# Reading a minibinder interface on a DUF2958 protein

The surface covered by this binder spans several strands of the target, the loops around them and a short helix, and it mixes aromatic, aliphatic and charged side chains. The target is a DUF2958 domain-containing protein from an unclassified Nocardioides, possibly just one domain of it. The binder has 66 residues, with two helices and a C-terminal tail.

Target sequence: MNADDLRGHDFYPSEDVLDTIPRLYATEDTSLWEKTVHLHYFVGACDWYIAELGEDRRIAFGYVNMGDPQNAEWGYIDLVELRQIVVDTRHGFSVVVERDLHWTPTVFGDVNDRRVR

Starting binder: LELHLTHEEFKAFAEKLRAIREKIQAAKGDKKKREELLKEYINVRWEMKARHFNIPLSSQPPLSFN

Co-folded model of the target and the binder:
Amino acid sequence: MNADDLRGHDFYPSEDVLDTIPRLYATEDTSLWEKTVHLHYFVGACDWYIAELGEDRRIAFGYVNMGDPQNAEWGYIDLVELRQIVVDTRHGFSVVVERDLHWTPTVFGDVNDRRVR
Amino acid sequence: LELHLTHEEFKAFAEKLRAIREKIQAAKGDKKKREELLKEYINVRWEMKARHFNIPLSSQPPLSFN
């Protein structure tokens, strides 16, 4: 059973939503705190907050927390690779990266303030 | 969810990724240079991801470069 079967929802949002996301580098003159986060992906303690998406819909730019918030930072993300992650737990079940289906576009400063506090 | 990188390994990957990202940002206006650096960045992140989540590595990274 592949990651898409386990996920139970679409990894990518609709084409209309994808078309609203700035291309890579399009927001480079906007401060990190003022960038808009268009998508949120998560698994366990890991989060990926997406602010830019390349024309190929594969490479994104965003805020990445790989389970250690002290080392979370902005970077590039391969969404195709993220879609394919299946982690077998020692408890006999598997987890996959999920798209936050209730996410609405949110300025990063509002996200970071809530998480810090 | 078990995360398999040691603190030192995680920090080393994070520092390497940050260095490449800073080079990408500094290469504004040089499309070819940014594409080369981005491929380097993504290959490092692929290795980090594979080790961190204990996922079998393929024989090639997801983005090839020469």

All structures and binding effects described here come from computation, and none has been measured. Each variant is built on, and compared with, the best design so far, called the template.

## Arg18Lys

What happens when lysine replaces arginine in the binder's first helix?

Prediction: The variant ranks about level with the template and is not kept. Arg18 lies against target Glu73 and forms a salt bridge with it, whereas the shorter lysine only grazes it. That bridge appears dispensable, perhaps because binder Arg21 also pairs with Glu73.

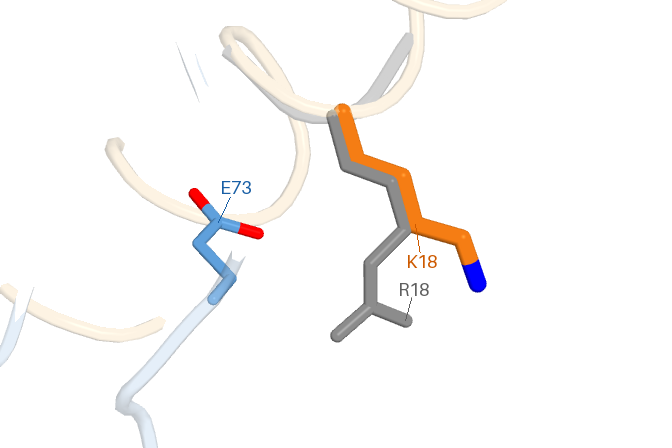
Arg18Lys beside target Glu73, with the old side chain gray, the new one orange and the target blue. Here and below, any dashes link polar atoms that lie close in one sampled model; some don't hold up in repeat predictions, and the text doesn't count them.

## Ile42Val

Does removing one carbon from this second-helix side chain matter?

Prediction: Predicted binding is essentially unchanged, so Ile42 stays. Isoleucine touches target Ile59, Tyr76, Ile77 and Asp78, while valine retains only Asp78. Binder Arg45 also loses its contacts with target Val64 and Tyr76. The contacts do not explain why this costs so little.

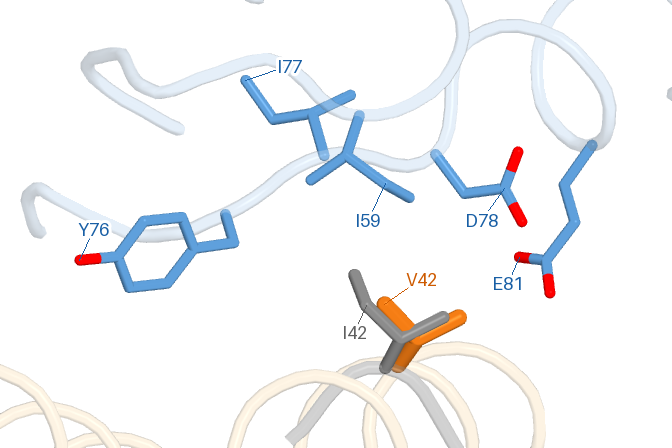
Ile42Val with target Ile59, Tyr76, Ile77, Asp78 and Glu81.

## Leu63Ile

How does the binder's tail respond to an isomer of leucine?

Prediction: The predicted effect is neutral, and the template stands. Leu63 only brushes target Arg58 and Ile59, and isoleucine makes no lasting contact. Binder Phe65 picks up target Ile59 while binder Ile42 leaves target Ile77, which may amount to an even trade.

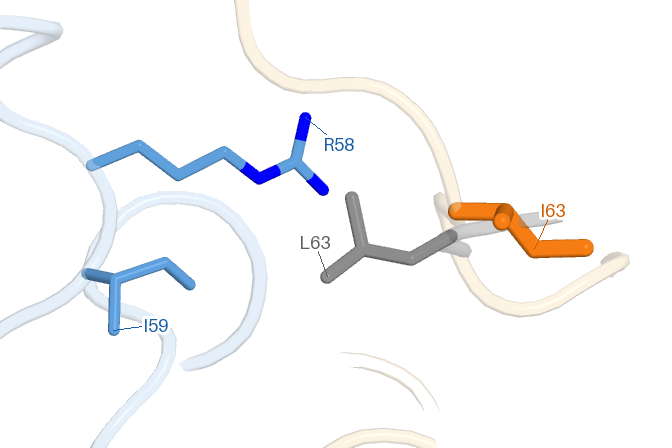
Leu63Ile near target Arg58 and Ile59.

## Leu3Ile

What does the same swap do near the binder's N-terminus?

Prediction: There is no clear predicted gain or loss, and Leu3 remains. The side chain shifts from target Cys46 to Gly67. Binder Met48 and Phe65 gain contacts with target Met66 and Arg58 respectively, while the Arg18 bridge to target Glu73 disappears. Either hydrophobic shape seems acceptable here.

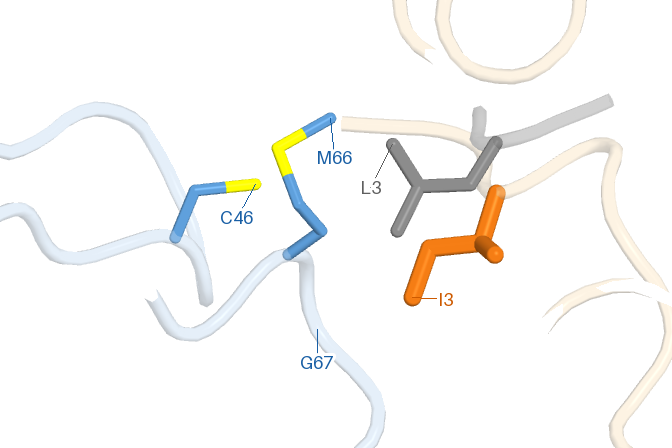
Leu3Ile with target Cys46, Met66 and Gly67.

## Phe53Ile

Can isoleucine stand in for the ring at the end of the second helix?

Prediction: Predicted binding is weaker, so the change is dropped. Phe53 sits among target Cys46, Met66, Ile85 and Val87, but isoleucine reaches only Val87. A broad ring probably spans this hydrophobic patch better than a compact, branched side chain.

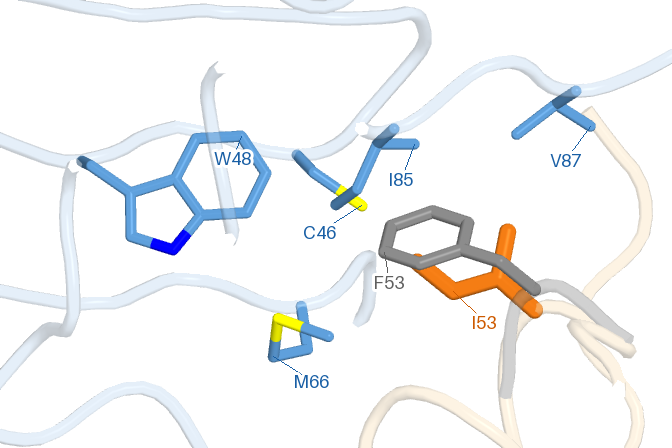
Phe53Ile with target Cys46, Trp48, Met66, Ile85 and Val87.

## Leu38Gly

What follows from removing a side chain in the second helix altogether?

Prediction: The variant ranks higher and becomes the template. Leu38 rests against target Ile59 and Tyr76, contacts that glycine gives up, and binder Arg18, Ile42 and Arg45 each lose some packing. In the tail, however, the Gln60 backbone now hydrogen-bonds to target Arg58, and Pro62 settles against target Arg58 and Ile59. Removing the leucine may give the tail room to approach, outweighing glycine's usual cost in a helix.

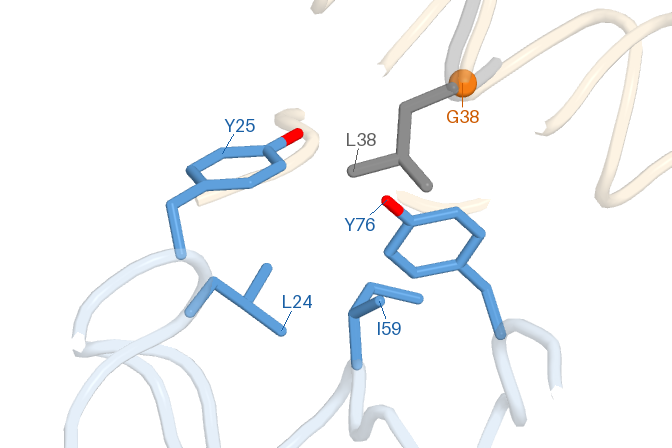
Leu38Gly with target Leu24, Tyr25, Ile59 and Tyr76.

## Ile24Trp

How does tryptophan fare late in the first helix?

Prediction: The predicted loss is large, and Ile24 is retained. Isoleucine nestles against target Tyr25 and Tyr76. With tryptophan, the binder cannot be placed reliably, so no new contacts can be described. The rigid double ring may be too bulky for the space beside the tyrosines.

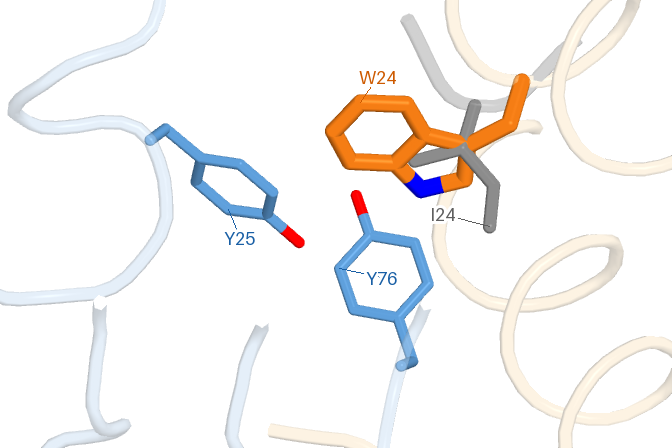
Ile24Trp with target Tyr25 and Tyr76.

## Phe53Ala

What if binder position 53 carries just a methyl group?

Prediction: Predicted binding is far weaker, and the template keeps Phe53. Here the ring contacts target Cys46, Trp48, Met66, Ile85 and Val87, and alanine holds none of them. Binder Leu3 also leaves target Cys46, and binder His52 loses its hydrogen bond to the target's Met66 backbone. The trend from phenylalanine through isoleucine to alanine suggests that filling this patch anchors the surrounding interface.

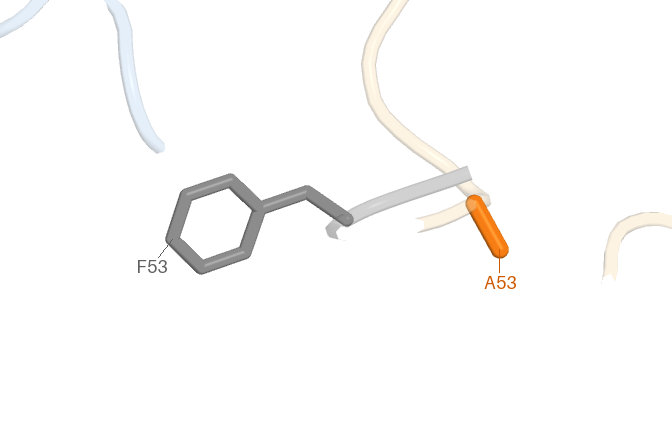
Phe53Ala, with the earlier binder superimposed on the new pose.

## Pro61Glu

What does a negative charge do in the tail?

Prediction: The ranking hardly moves, and Pro61 stays. Proline only skims target Arg58, whereas glutamate forms a salt bridge with it and binder Leu63 moves against it too. Meanwhile, the binder's Gln60 backbone hydrogen bond and Pro62 packing vanish. One arrangement of the tail seems to replace another of similar worth.

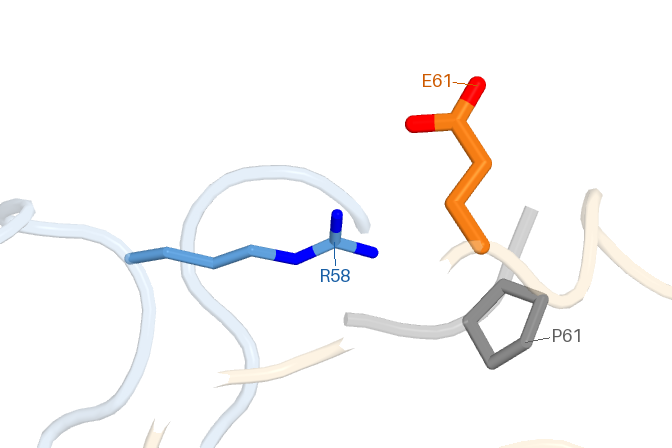
Pro61Glu beside target Arg58.

## Phe10Met

How does a flexible chain compare with a ring early in the first helix?

Prediction: The predicted effect is positive, and Met10 joins Gly38 in the template. Phenylalanine touches target Met66, Asp68 and Asn71, while methionine in this variant keeps only Met66. Elsewhere, binder Arg45 regains target Val64 and binder Phe53 reaches target Val43. The more adaptable side chain may let the second helix seat better.

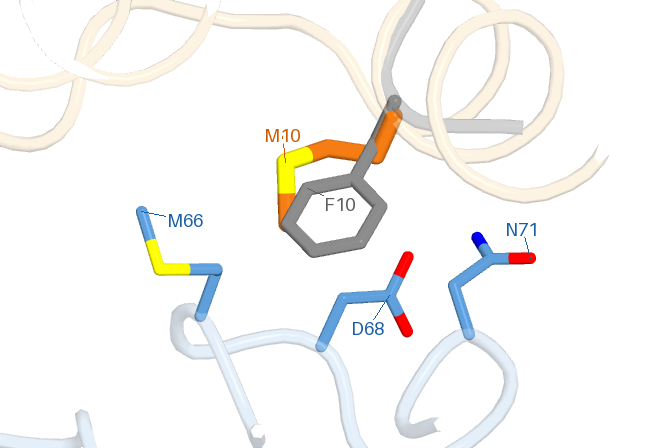
Phe10Met with target Met66, Asp68 and Asn71.

## Ile24Met

What does methionine do at binder position 24?

Prediction: The two designs rank about equally, so Ile24 remains. Methionine meets the same target residues, Tyr25 and Tyr76. Taken with the tryptophan variant, this suggests a site that accepts medium-sized nonpolar chains but has limited room.

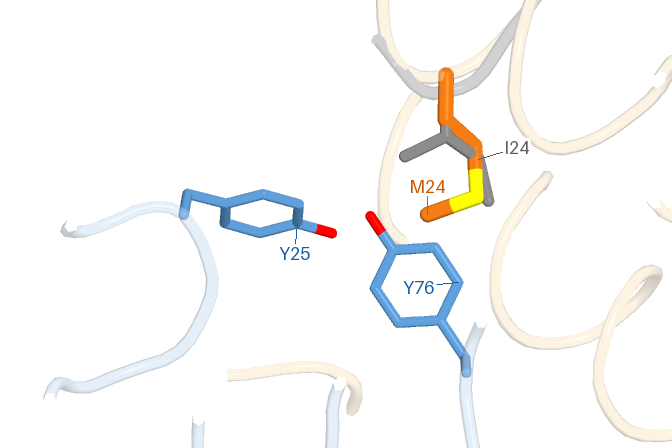
Ile24Met with target Tyr25 and Tyr76.

## Leu1Arg

Does it matter if the binder's first side chain is charged?

Prediction: The predicted effect is negligible, and the change is set aside. Leu1 lies on target Val43 and Val87, while arginine finds no stable partner. Binder Ile55 also leaves target Ile85, but binder Arg45 gains a hydrogen bond to the target's Tyr76 backbone. The terminal contact may be minor, or its loss may be offset.

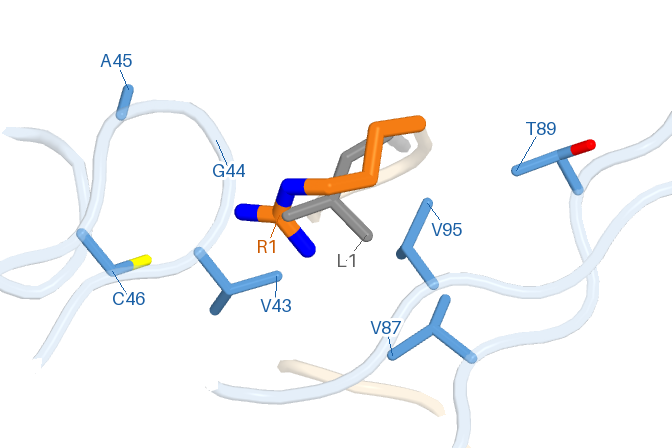
Leu1Arg with target Val43, Gly44, Ala45, Cys46, Val87, Thr89 and Val95.

## Leu63Phe

What comes of an aromatic ring at this tail position?

Prediction: Predicted binding stays about the same, and the template is unchanged. Leu63 has no persistent contact in this template. Phenylalanine lies against target Arg58, as aromatic rings often do with arginine, but binder Trp46 loses target Glu81. Neither substitution at position 63 suggests much sensitivity to hydrophobic shape.

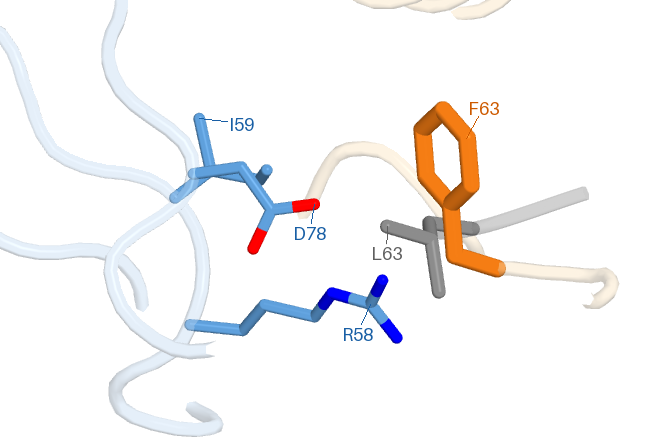
Leu63Phe with target Arg58, Ile59 and Asp78.

## Lys49Ile

How does exchanging a charge for a hydrophobic group affect the second helix?

Prediction: This variant brings a predicted gain, and Ile49 is carried forward with Met10 and Gly38. Lysine forms a salt bridge with target Glu81 and leans on Ile85, while isoleucine sits only loosely near target Met66, Glu81, Leu82 and Ile85. Binder Trp46 now reaches target Ile85, and binder Pro61 meets target Val80 and Glu81. Binder Phe53 leaves target Val43, and the backbone hydrogen bond from binder Asn66 to target Glu55 goes. The benefit probably comes from neighbours fitting more closely around the target's helix.

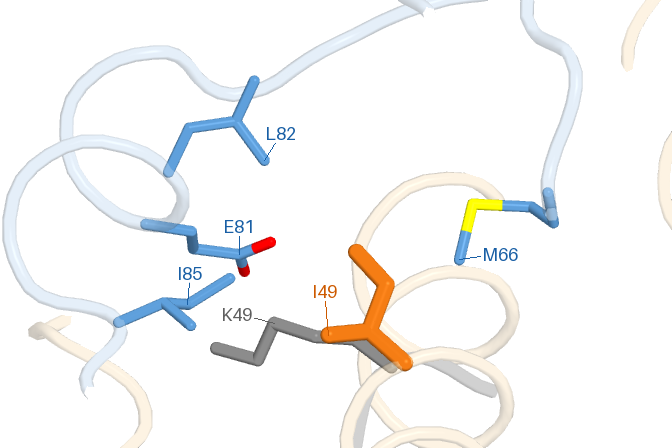
Lys49Ile with target Met66, Glu81, Leu82 and Ile85.

## Arg45Ser

What is the effect of a small polar residue midway along the second helix?

Prediction: The variant ranks lower, so Arg45 stays. Arginine stretches to target Val64, whereas serine makes only glancing contact with target Tyr76. Binder Met10, Met48 and Pro61 also lose their respective contacts with target Asp68, Met66 and Val80. The long side chain seems to fill space and support the packing around it.

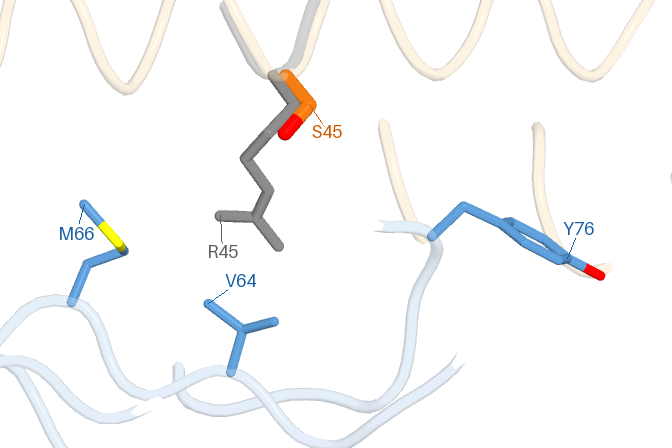
Arg45Ser with target Val64, Met66 and Tyr76.

## Gln60Lys

What does a positive charge do in the tail?

Prediction: The predicted effect is negative, and Gln60 is kept. Its hydrogen bond to target Glu81 becomes a salt bridge, binder Glu2 pairs with target Arg90, and binder Ile42 regains target Ile77. These added contacts do not account for the loss. One possibility is that pulling lysine's charge out of water costs more than the bridge repays.

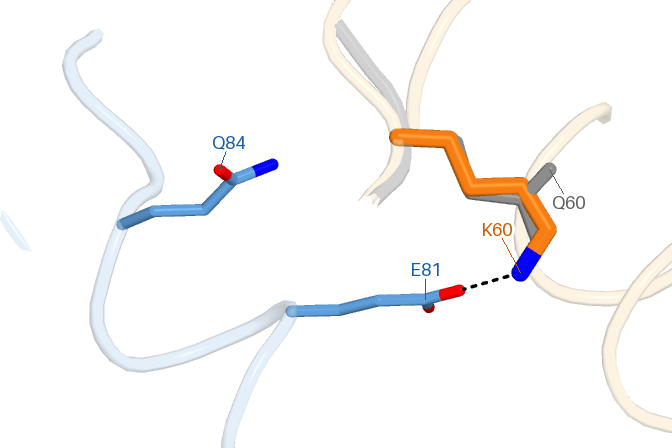
Gln60Lys with target Glu81 and Gln84.

## Ala14Gly

How does glycine behave in the middle of the first helix?

Prediction: No appreciable predicted gain or loss appears, and Ala14 remains. Alanine touches target Asn71, while glycine only comes near target Glu73. The methyl group apparently contributes little at this polar part of the surface.

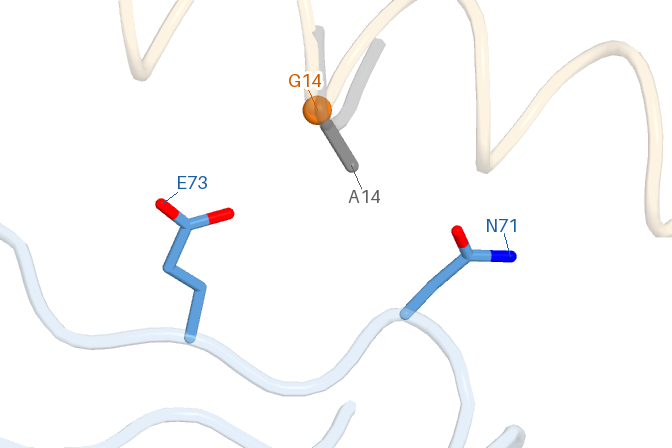
Ala14Gly with target Asn71 and Glu73.

## What this target wants from a binder

The best design is Phe10Met/Leu38Gly/Lys49Ile. It ranks far higher than the start, and its interface is predicted with confidence.

Final binder: LELHLTHEEMKAFAEKLRAIREKIQAAKGDKKKREELGKEYINVRWEMIARHFNIPLSSQPPLSFN

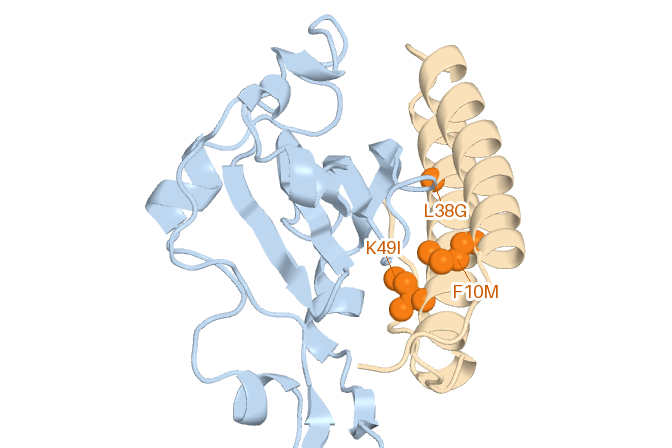
The final complex, with the target pale blue, the binder pale orange and the side chains that differ from the start as orange spheres.

The predictions favor a broad aromatic ring at binder position 53, covering target Cys46, Trp48, Met66, Ile85 and Val87. They also favor a medium-sized nonpolar chain at 24, against target Tyr25 and Tyr76, and arginine's long reach at 45, toward target Val64. Binder Arg21, Tyr41 and His52 hydrogen-bond to the target backbone in the final model, but their importance is untested.

Around this core, the predictions prefer flexible methionine at binder position 10, nonpolar isoleucine at 49, neutral glutamine at 60 and glycine at 38. That glycine may make room for the tail, whose Phe65 ends up against target Leu24, Ile59 and Tyr76. Binder positions 1, 3, 14, 18, 42, 61 and 63 tolerate the substitutions tried.

The predictions argue against shrinking binder residues 53 or 45, placing tryptophan at 24, or counting on extra salt bridges: neither the bridge from Lys60 nor that from Glu61 strengthens predicted binding, and the best design gives up the one from Lys49.